Interviewer: Which surface of the target does this antibody Fv cover?

Designer: Mainly the end of one helix and the loop after it, plus part of another helix, on the arabinose metabolism transcriptional repressor from Bacillaceae. All structures and binding outcomes here are predictions, with no experiment behind them.

Interviewer: The target sequence is: MHHHHHHLEVLFQGPLGSEFMLPKYAQVKEEISSWINQGKILPDQKIPTENELMQQFGVSRHTIRKAIGDLVSQGLLYSVQGGGTFVA

The starting design is: VH: QVQLQQSGPELVRPGVSVKISCKGSGHSFTAHTIHWVRQSHVKSLEWIGVINARNDNINYNQRFKGKATMTVDKSSSTAYLELARLTSEDSAIYYCSRKEFKEGQVFDYWGQGTTLTVSS VL: DIMLTQSPLSLPVSLGDQASISCRSSQGLLDPIGSNFLEWYLQKPGQSPKLLIYKASNRASGVPDRFSGSGSGTDFILKISRVEAEDLGVYYCFQIYNTPYTFGGGTKLEIK

In silico complex, binder last:
Amino acid sequence: MHHHHHHLEVLFQGPLGSEFMLPKYAQVKEEISSWINQGKILPDQKIPTENELMQQFGVSRHTIRKAIGDLVSQGLLYSVQGGGTFVA
Amino acid sequence: QVQLQQSGPELVRPGVSVKISCKGSGHSFTAHTIHWVRQSHVKSLEWIGVINARNDNINYNQRFKGKATMTVDKSSSTAYLELARLTSEDSAIYYCSRKEFKEGQVFDYWGQGTTLTVSS
Amino acid sequence: DIMLTQSPLSLPVSLGDQASISCRSSQGLLDPIGSNFLEWYLQKPGQSPKLLIYKASNRASGVPDRFSGSGSGTDFILKISRVEAEDLGVYYCFQIYNTPYTFGGGTKLEIK
């Protein structure tokens, strides 16, 4: 079975028999959420910059901004203009 | 100031369950993670798990899955650790802890510990 | 599980001595974020543990500057530049790099 290698594809939850990998932005959200939920980054501490996150996860700035934006709207993060993004 | 006050010592027979409490005081209790740790002479310090008081997200050490149940009551600012099917190997001092980051500094808070003795 | 090995297990000192305690991890603790997720705690007799150092080298609030942490990846050191009586007790390293989080076995700092 050489027809595809699941580790390289970004897939959505689907019917039985398809890849079930989360989209990249959702994977980023899960990782950042785990840092917060596990106490790696405390409330009012700064998360890595967008550039650091892009390099770390190997994703576009758009993807990082979507993940952060979702977490901000959920109240898990907050942003300060010119000062970065912080755990709420 | 933030304090973590734990429930008193427990002496129990094997096979029962106990529920240990960890009451927070001060602000921001519901915005933080609470860790549970136990200390025995045999295995020293062991991490049991962490619960996020804000959203009840939990991560257990796999060794304690099925043994330990962590919960939070936000209205009373109290975290709970329930331990089931106790054996003498569960005899230990149980701690809750949390950290706070304020004005560029990390503050560390631990409960005083709850001694659990499981005797045959 | 990540294993933390501390050495020595017991460290007798005279007051005023410099002390060094080692913690070696079975896996690297340098997170992709660029932080080493290793902490140091002191537990004095009859007390709860207290955080001394977080992210390998940062002192927690109220910790005297005679305590310093260093190292990266797998090898970490806690140094006490001038041991005082209040520094006696058991020192633990603790990793929060990956679950389950794990402690070292402890190093007892005691008077000769």

Where do they meet?

Designer: H: and L: mark the antibody's heavy and light chains, and target residues have no prefix. Numbering is sequential along each chain. The heavy chain surrounds Asn37 and covers Leu42 through Gln45, while the light chain meets Gln38 and Lys40 and reaches Gln56. Each step is compared with the template, the best design so far.

Interviewer: Is L:L30K/L:T99L an upgrade or a downgrade for binding?

Designer: A predicted upgrade, and it becomes the template. In CDR-L3, L:Thr99 only grazes Gln38, whereas leucine packs against it, and L:Tyr101 gains a hydrogen bond to the Gln38 backbone. Neither leucine nor lysine at L:30, in CDR-L1, keeps a target contact. Leucine's longer reach is a plausible cause, but the two replacements are not separated.

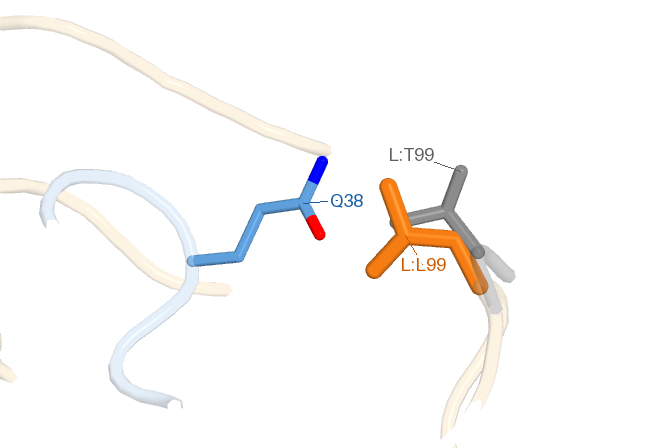
L:T99L beside target Gln38, with the old side chain gray, the new one orange and the target blue. In every panel, a dashed line is a polar contact in that particular model; some don't hold up in repeat predictions, and the text doesn't count them.

Interviewer: Is H:E100S/L:I96T a gain or a loss?

Designer: A large predicted loss. In the template, H:Glu100 in CDR-H3 brushes Leu42, and L:Ile96 in CDR-L3 brushes Gly39 and Lys40. The variant cannot be placed reliably on the target, and this step alone cannot say which replacement is responsible.

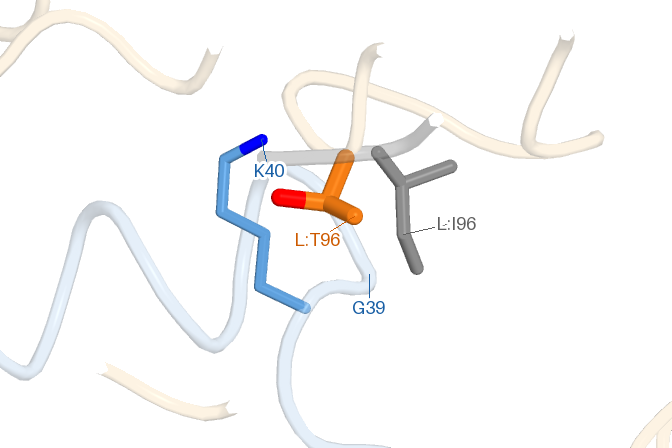
L:I96T beside target Gly39 and Lys40.

Interviewer: Would H:V106I mature affinity?

Designer: No, computed affinity stays about flat, so valine remains. Both side chains rest against Leu42 from CDR-H3. This hydrophobic contact apparently has room for an extra carbon but gains nothing from it.

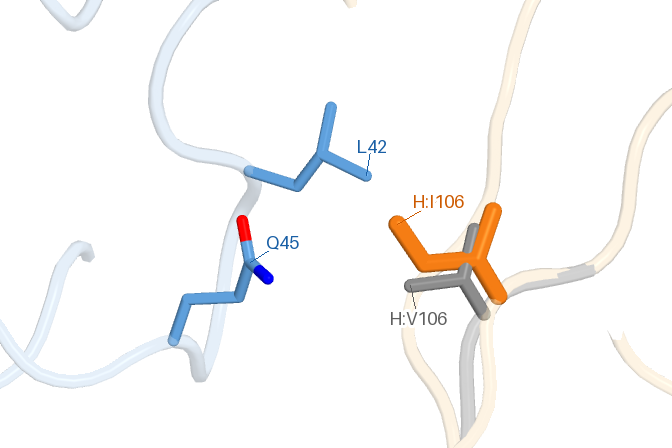
H:V106I beside target Leu42 and Gln45.

Interviewer: Does L:D31N weaken or strengthen the association?

Designer: It is predicted to weaken it sharply. L:Asp31 in CDR-L1 has no lasting target contact, yet with asparagine the model finds no dependable binding arrangement. The contacts do not explain this. Since the shapes are similar, the negative charge may matter, perhaps in organizing the loop.

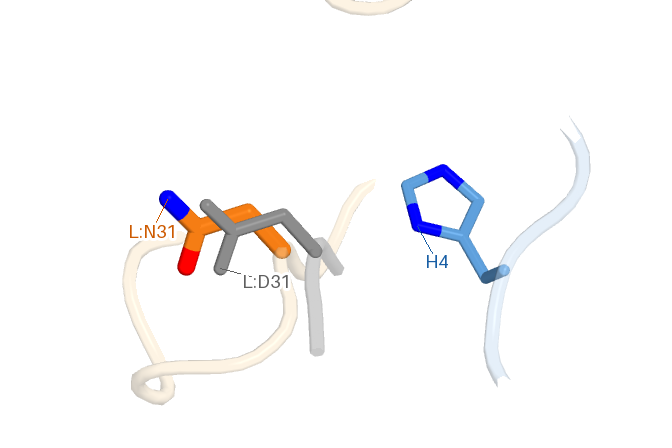
L:D31N laid onto the template's pose, with target His4.

Interviewer: Does H:N52T leave the target bound more firmly?

Designer: No, far less firmly in the prediction. H:Asn52 in CDR-H2 hydrogen-bonds to Asn37, while threonine bonds to that residue's backbone. An amide reaches farther than threonine's hydroxyl and offers separate donor and acceptor atoms, so I infer that the geometry of the bond matters here.

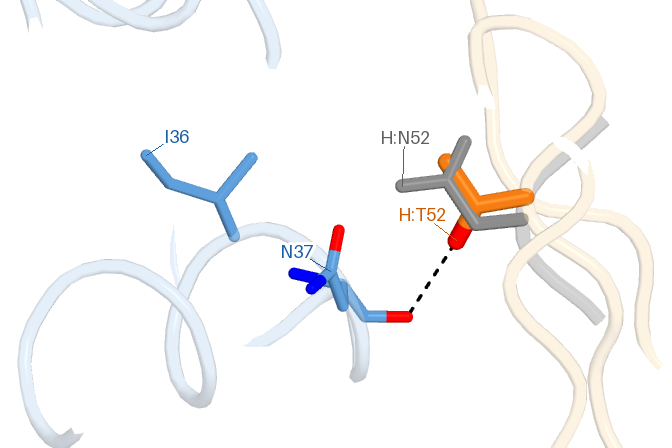
H:N52T beside target Ile36 and Asn37.

Interviewer: Is L:L99Y/L:Y101E an upgrade or a downgrade?

Designer: Neither; it is modelled as a sideways move, and the template stays. L:Tyr99 keeps the packing against Gln38 and adds a hydrogen bond to the Asn37 backbone. L:Glu101 loses tyrosine's bond to the Gln38 backbone and hardly reaches that residue. A gain and a loss within CDR-L3 may be cancelling.

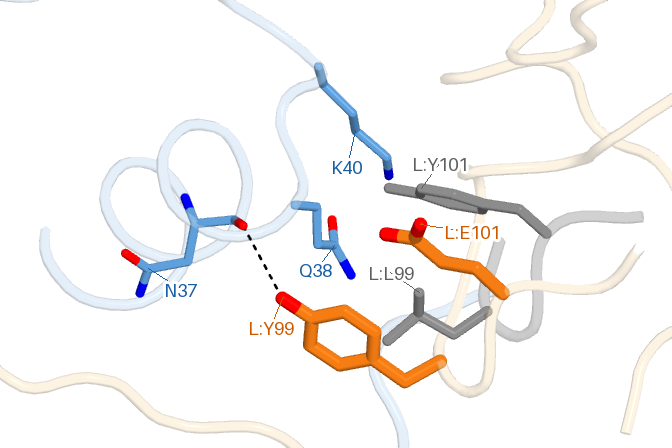
L:L99Y/L:Y101E beside target Asn37, Gln38 and Lys40.

Interviewer: Does H:T33N/L:Y97K come out as a gain or a loss?

Designer: A heavy loss in predicted binding. In the template, H:Thr33 in CDR-H1 lies against Gly39, and L:Tyr97 in CDR-L3 has a backbone hydrogen bond with Lys40. The variant has no trustworthy placement. Asparagine may be too polar for its spot, or the new lysine may be repelled by Lys40, but the effects cannot be told apart.

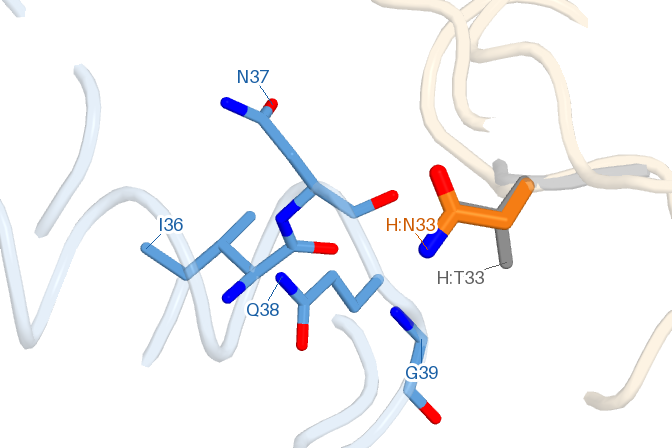
H:T33N laid onto the template's pose, with target Ile36, Asn37, Gln38 and Gly39.

Interviewer: Would L:L99P count as affinity-maturing?

Designer: No, it erodes predicted affinity. Proline still packs against Gln38, as leucine does, and L:Tyr101 even gains packing there, so the contacts alone do not account for the decline. Proline restricts the backbone and lacks an amide hydrogen, which may distort CDR-L3.

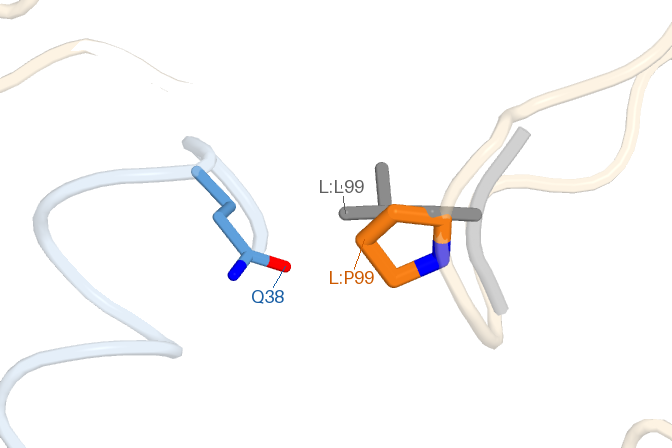
L:L99P beside target Gln38.

Interviewer: Does L:P32Q strengthen or weaken the association?

Designer: It greatly weakens the modelled association. L:Pro32 in CDR-L1 sits against Gln56 and His4, and with glutamine no convincing complex emerges. The rigid ring may hold this loop in a useful shape. His4 belongs to the histidine tag, so that contact says little about the natural protein.

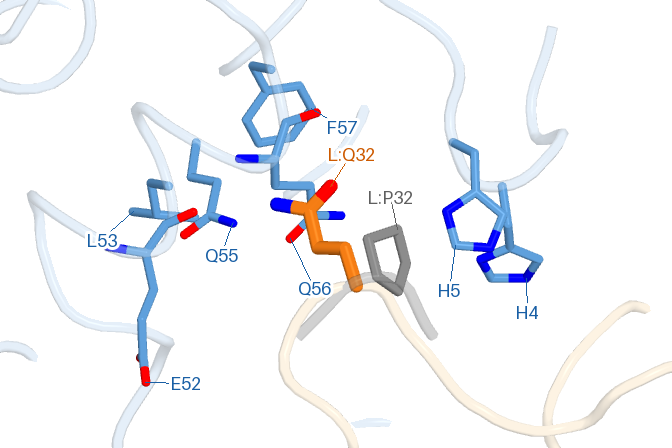
L:P32Q laid onto the template's pose, with target residues including His4, Glu52 and Gln56.

Interviewer: Is the target held more firmly with H:T33V?

Designer: Yes, more firmly by prediction, and this becomes the template. Threonine rests on Gly39, whereas valine rests on Asn37. The replacement swaps a hydroxyl for a methyl while keeping the branched shape, suggesting that a compact nonpolar side chain fits best against this helix end.

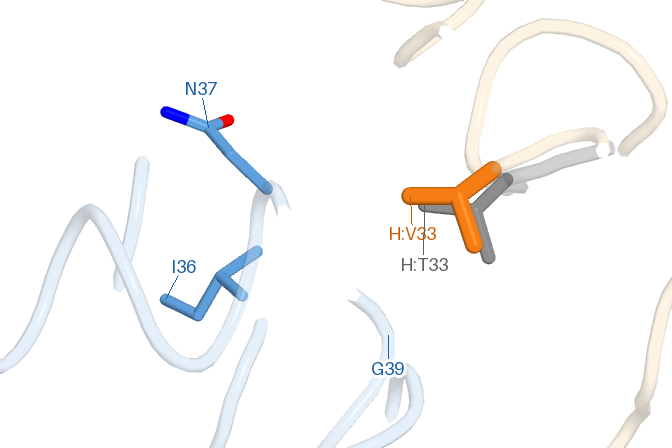
H:T33V beside target Ile36, Asn37 and Gly39.

Interviewer: Is L:I96T by itself an upgrade or a downgrade?

Designer: A steep predicted downgrade. Isoleucine only skims Gly39 and Lys40, yet threonine leaves the antibody without a reliable placement. Its hydrophobic bulk may support CDR-L3 from within. This replacement could thus account for the earlier loss with H:E100S, though that does not show the serine is harmless.

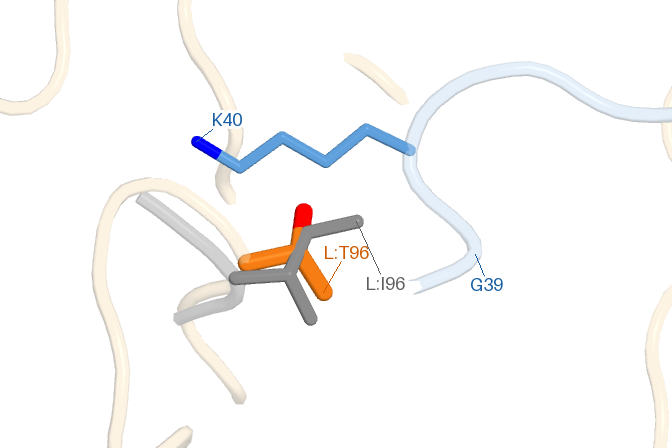
L:I96T laid onto the template's pose, with target Gly39 and Lys40.

Interviewer: Is H:R54V/L:Y101W a gain or a loss?

Designer: A large loss, as computed. In the template, H:Arg54 in CDR-H2 hydrogen-bonds to the backbones of Gly75 and Ala88, and L:Tyr101 to that of Gln38. The variant's position on the target is uncertain. Valine cannot make arginine's side-chain bonds, and tryptophan is bulkier than tyrosine and lacks its hydroxyl, so either could be at fault.

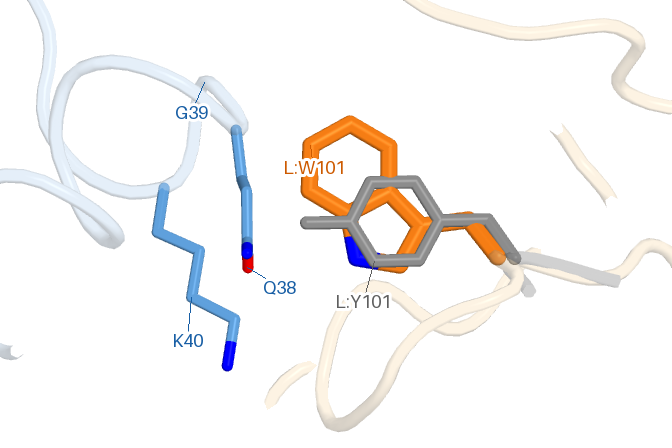
L:Y101W laid onto the template's pose, with target Gln38, Gly39 and Lys40.

Interviewer: Would H:F101A mature affinity?

Designer: Yes, it matures predicted affinity and joins the template. H:Phe101 in CDR-H3 covers Leu42, Asp44 and Gln45. Alanine keeps Leu42 and Gln45 but gives up Asp44, while L:Tyr101 gains packing against Gln38. Removing a large ring from beside a charged loop residue may let the antibody settle better.

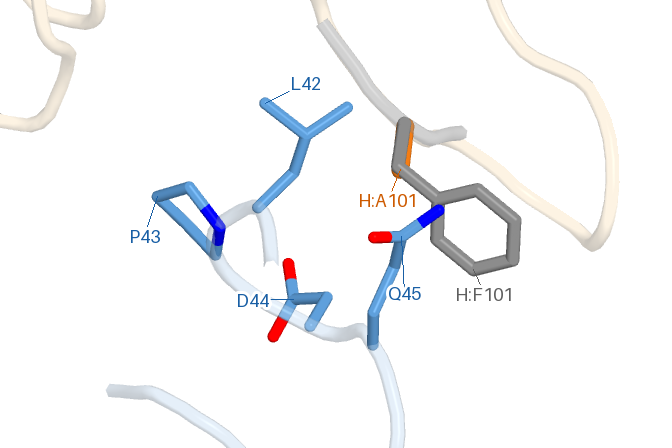
H:F101A beside target Leu42, Pro43, Asp44 and Gln45.

Interviewer: Does H:V50L weaken or strengthen the association?

Designer: It weakens it in the model. Both valine and leucine at this CDR-H2 position touch Gln38, but with leucine, L:Tyr101 loses its packing there. The longer side chain probably crowds a spot shared by the two chains.

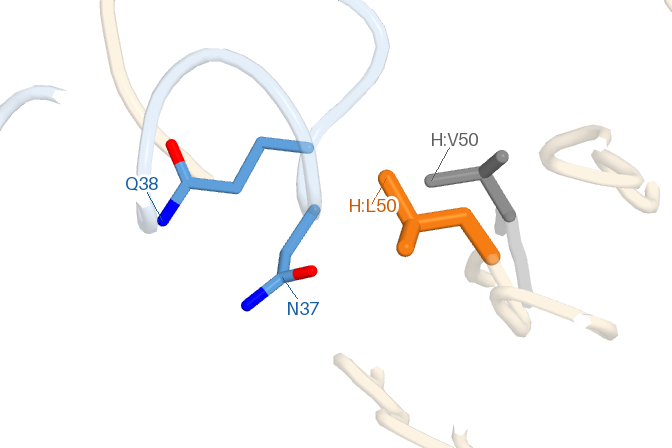
H:V50L beside target Asn37 and Gln38.

Interviewer: Does H:V50D leave the target bound more firmly?

Designer: No, it is expected to be bound far less firmly. Valine packs against Gln38, while aspartate yields no credible docking. Burying a charge in place of a nonpolar side chain is costly, which may be the reason.

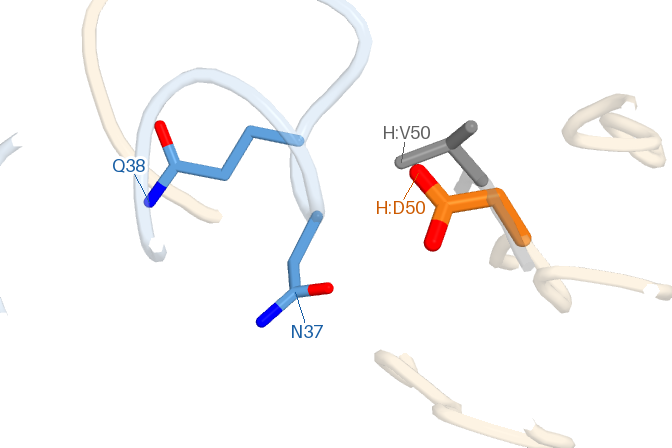
H:V50D beside target Asn37 and Gln38.

Interviewer: Is L:I96S/L:L99S an upgrade or a downgrade?

Designer: A major predicted downgrade. L:Ser96 keeps a faint touch on Lys40 but loses Gly39, and L:Ser99 loses leucine's packing against Gln38. L:Tyr101 trades its bond to the Gln38 backbone for one to the side chain and now leans on Lys40. Both serines remove hydrophobic bulk, which fits the earlier steps, though their separate shares are unknown.

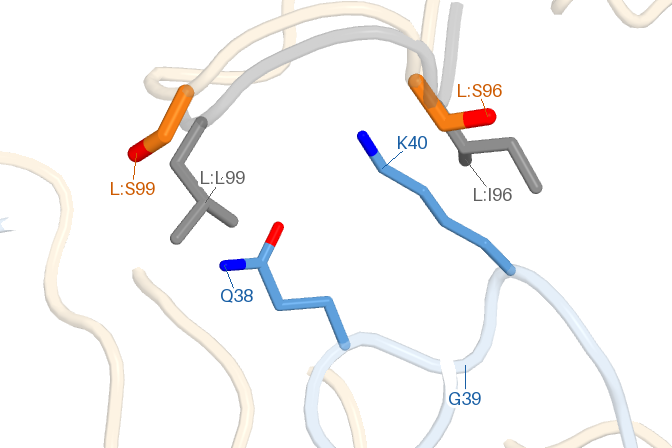
L:I96S/L:L99S beside target Gln38, Gly39 and Lys40.

Interviewer: Which design is best overall?

Designer: The one carrying H:T33V/H:F101A/L:L30K/L:T99L. Its predicted binding is far better than the starting design's, with moderate confidence in the interface. Its sequence is: VH: QVQLQQSGPELVRPGVSVKISCKGSGHSFTAHVIHWVRQSHVKSLEWIGVINARNDNINYNQRFKGKATMTVDKSSSTAYLELARLTSEDSAIYYCSRKEAKEGQVFDYWGQGTTLTVSS VL: DIMLTQSPLSLPVSLGDQASISCRSSQGLKDPIGSNFLEWYLQKPGQSPKLLIYKASNRASGVPDRFSGSGSGTDFILKISRVEAEDLGVYYCFQIYNLPYTFGGGTKLEIK

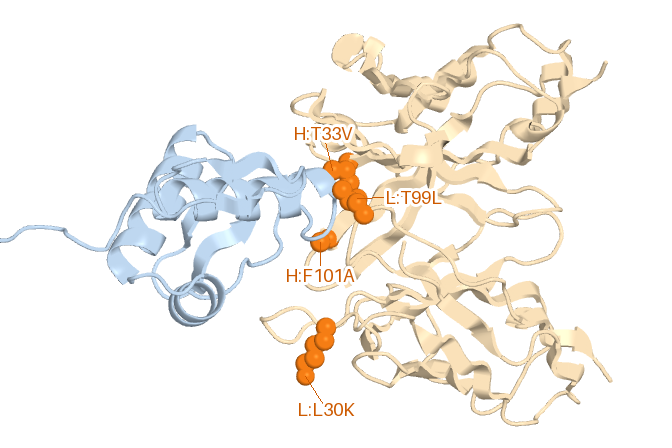
The whole final complex, with the target pale blue, the binder pale orange and side chains that differ from the start as orange spheres.

Interviewer: What does this target want from a binder?

Designer: The predictions favor a close fit around Asn37 and Gln38. Asn37 takes hydrogen bonds from the amides of H:Asn52 and H:Asn55, with H:Asn57 and the small nonpolar H:Val33 alongside. Gln38 is framed by compact H:Val50, larger L:Leu99 and L:Tyr101, which also bonds to its backbone.

Farther along, L:Phe37 and L:Tyr97 hold Lys40, while H:His32, H:Lys99 and H:Ala101 cover the loop from Leu42 to Gln45, with alanine preferred over phenylalanine. At the edges, H:Arg54 reaches the Gly75 backbone, and L:Pro32 and L:Ile33 meet the other helix.

The predictions argue against extra length or a negative charge at H:50, threonine at H:52, glutamine at L:32 and proline at L:99. They also favor keeping L:Asp31 and hydrophobic L:Ile96, which make little target contact but prove costly to replace in the models.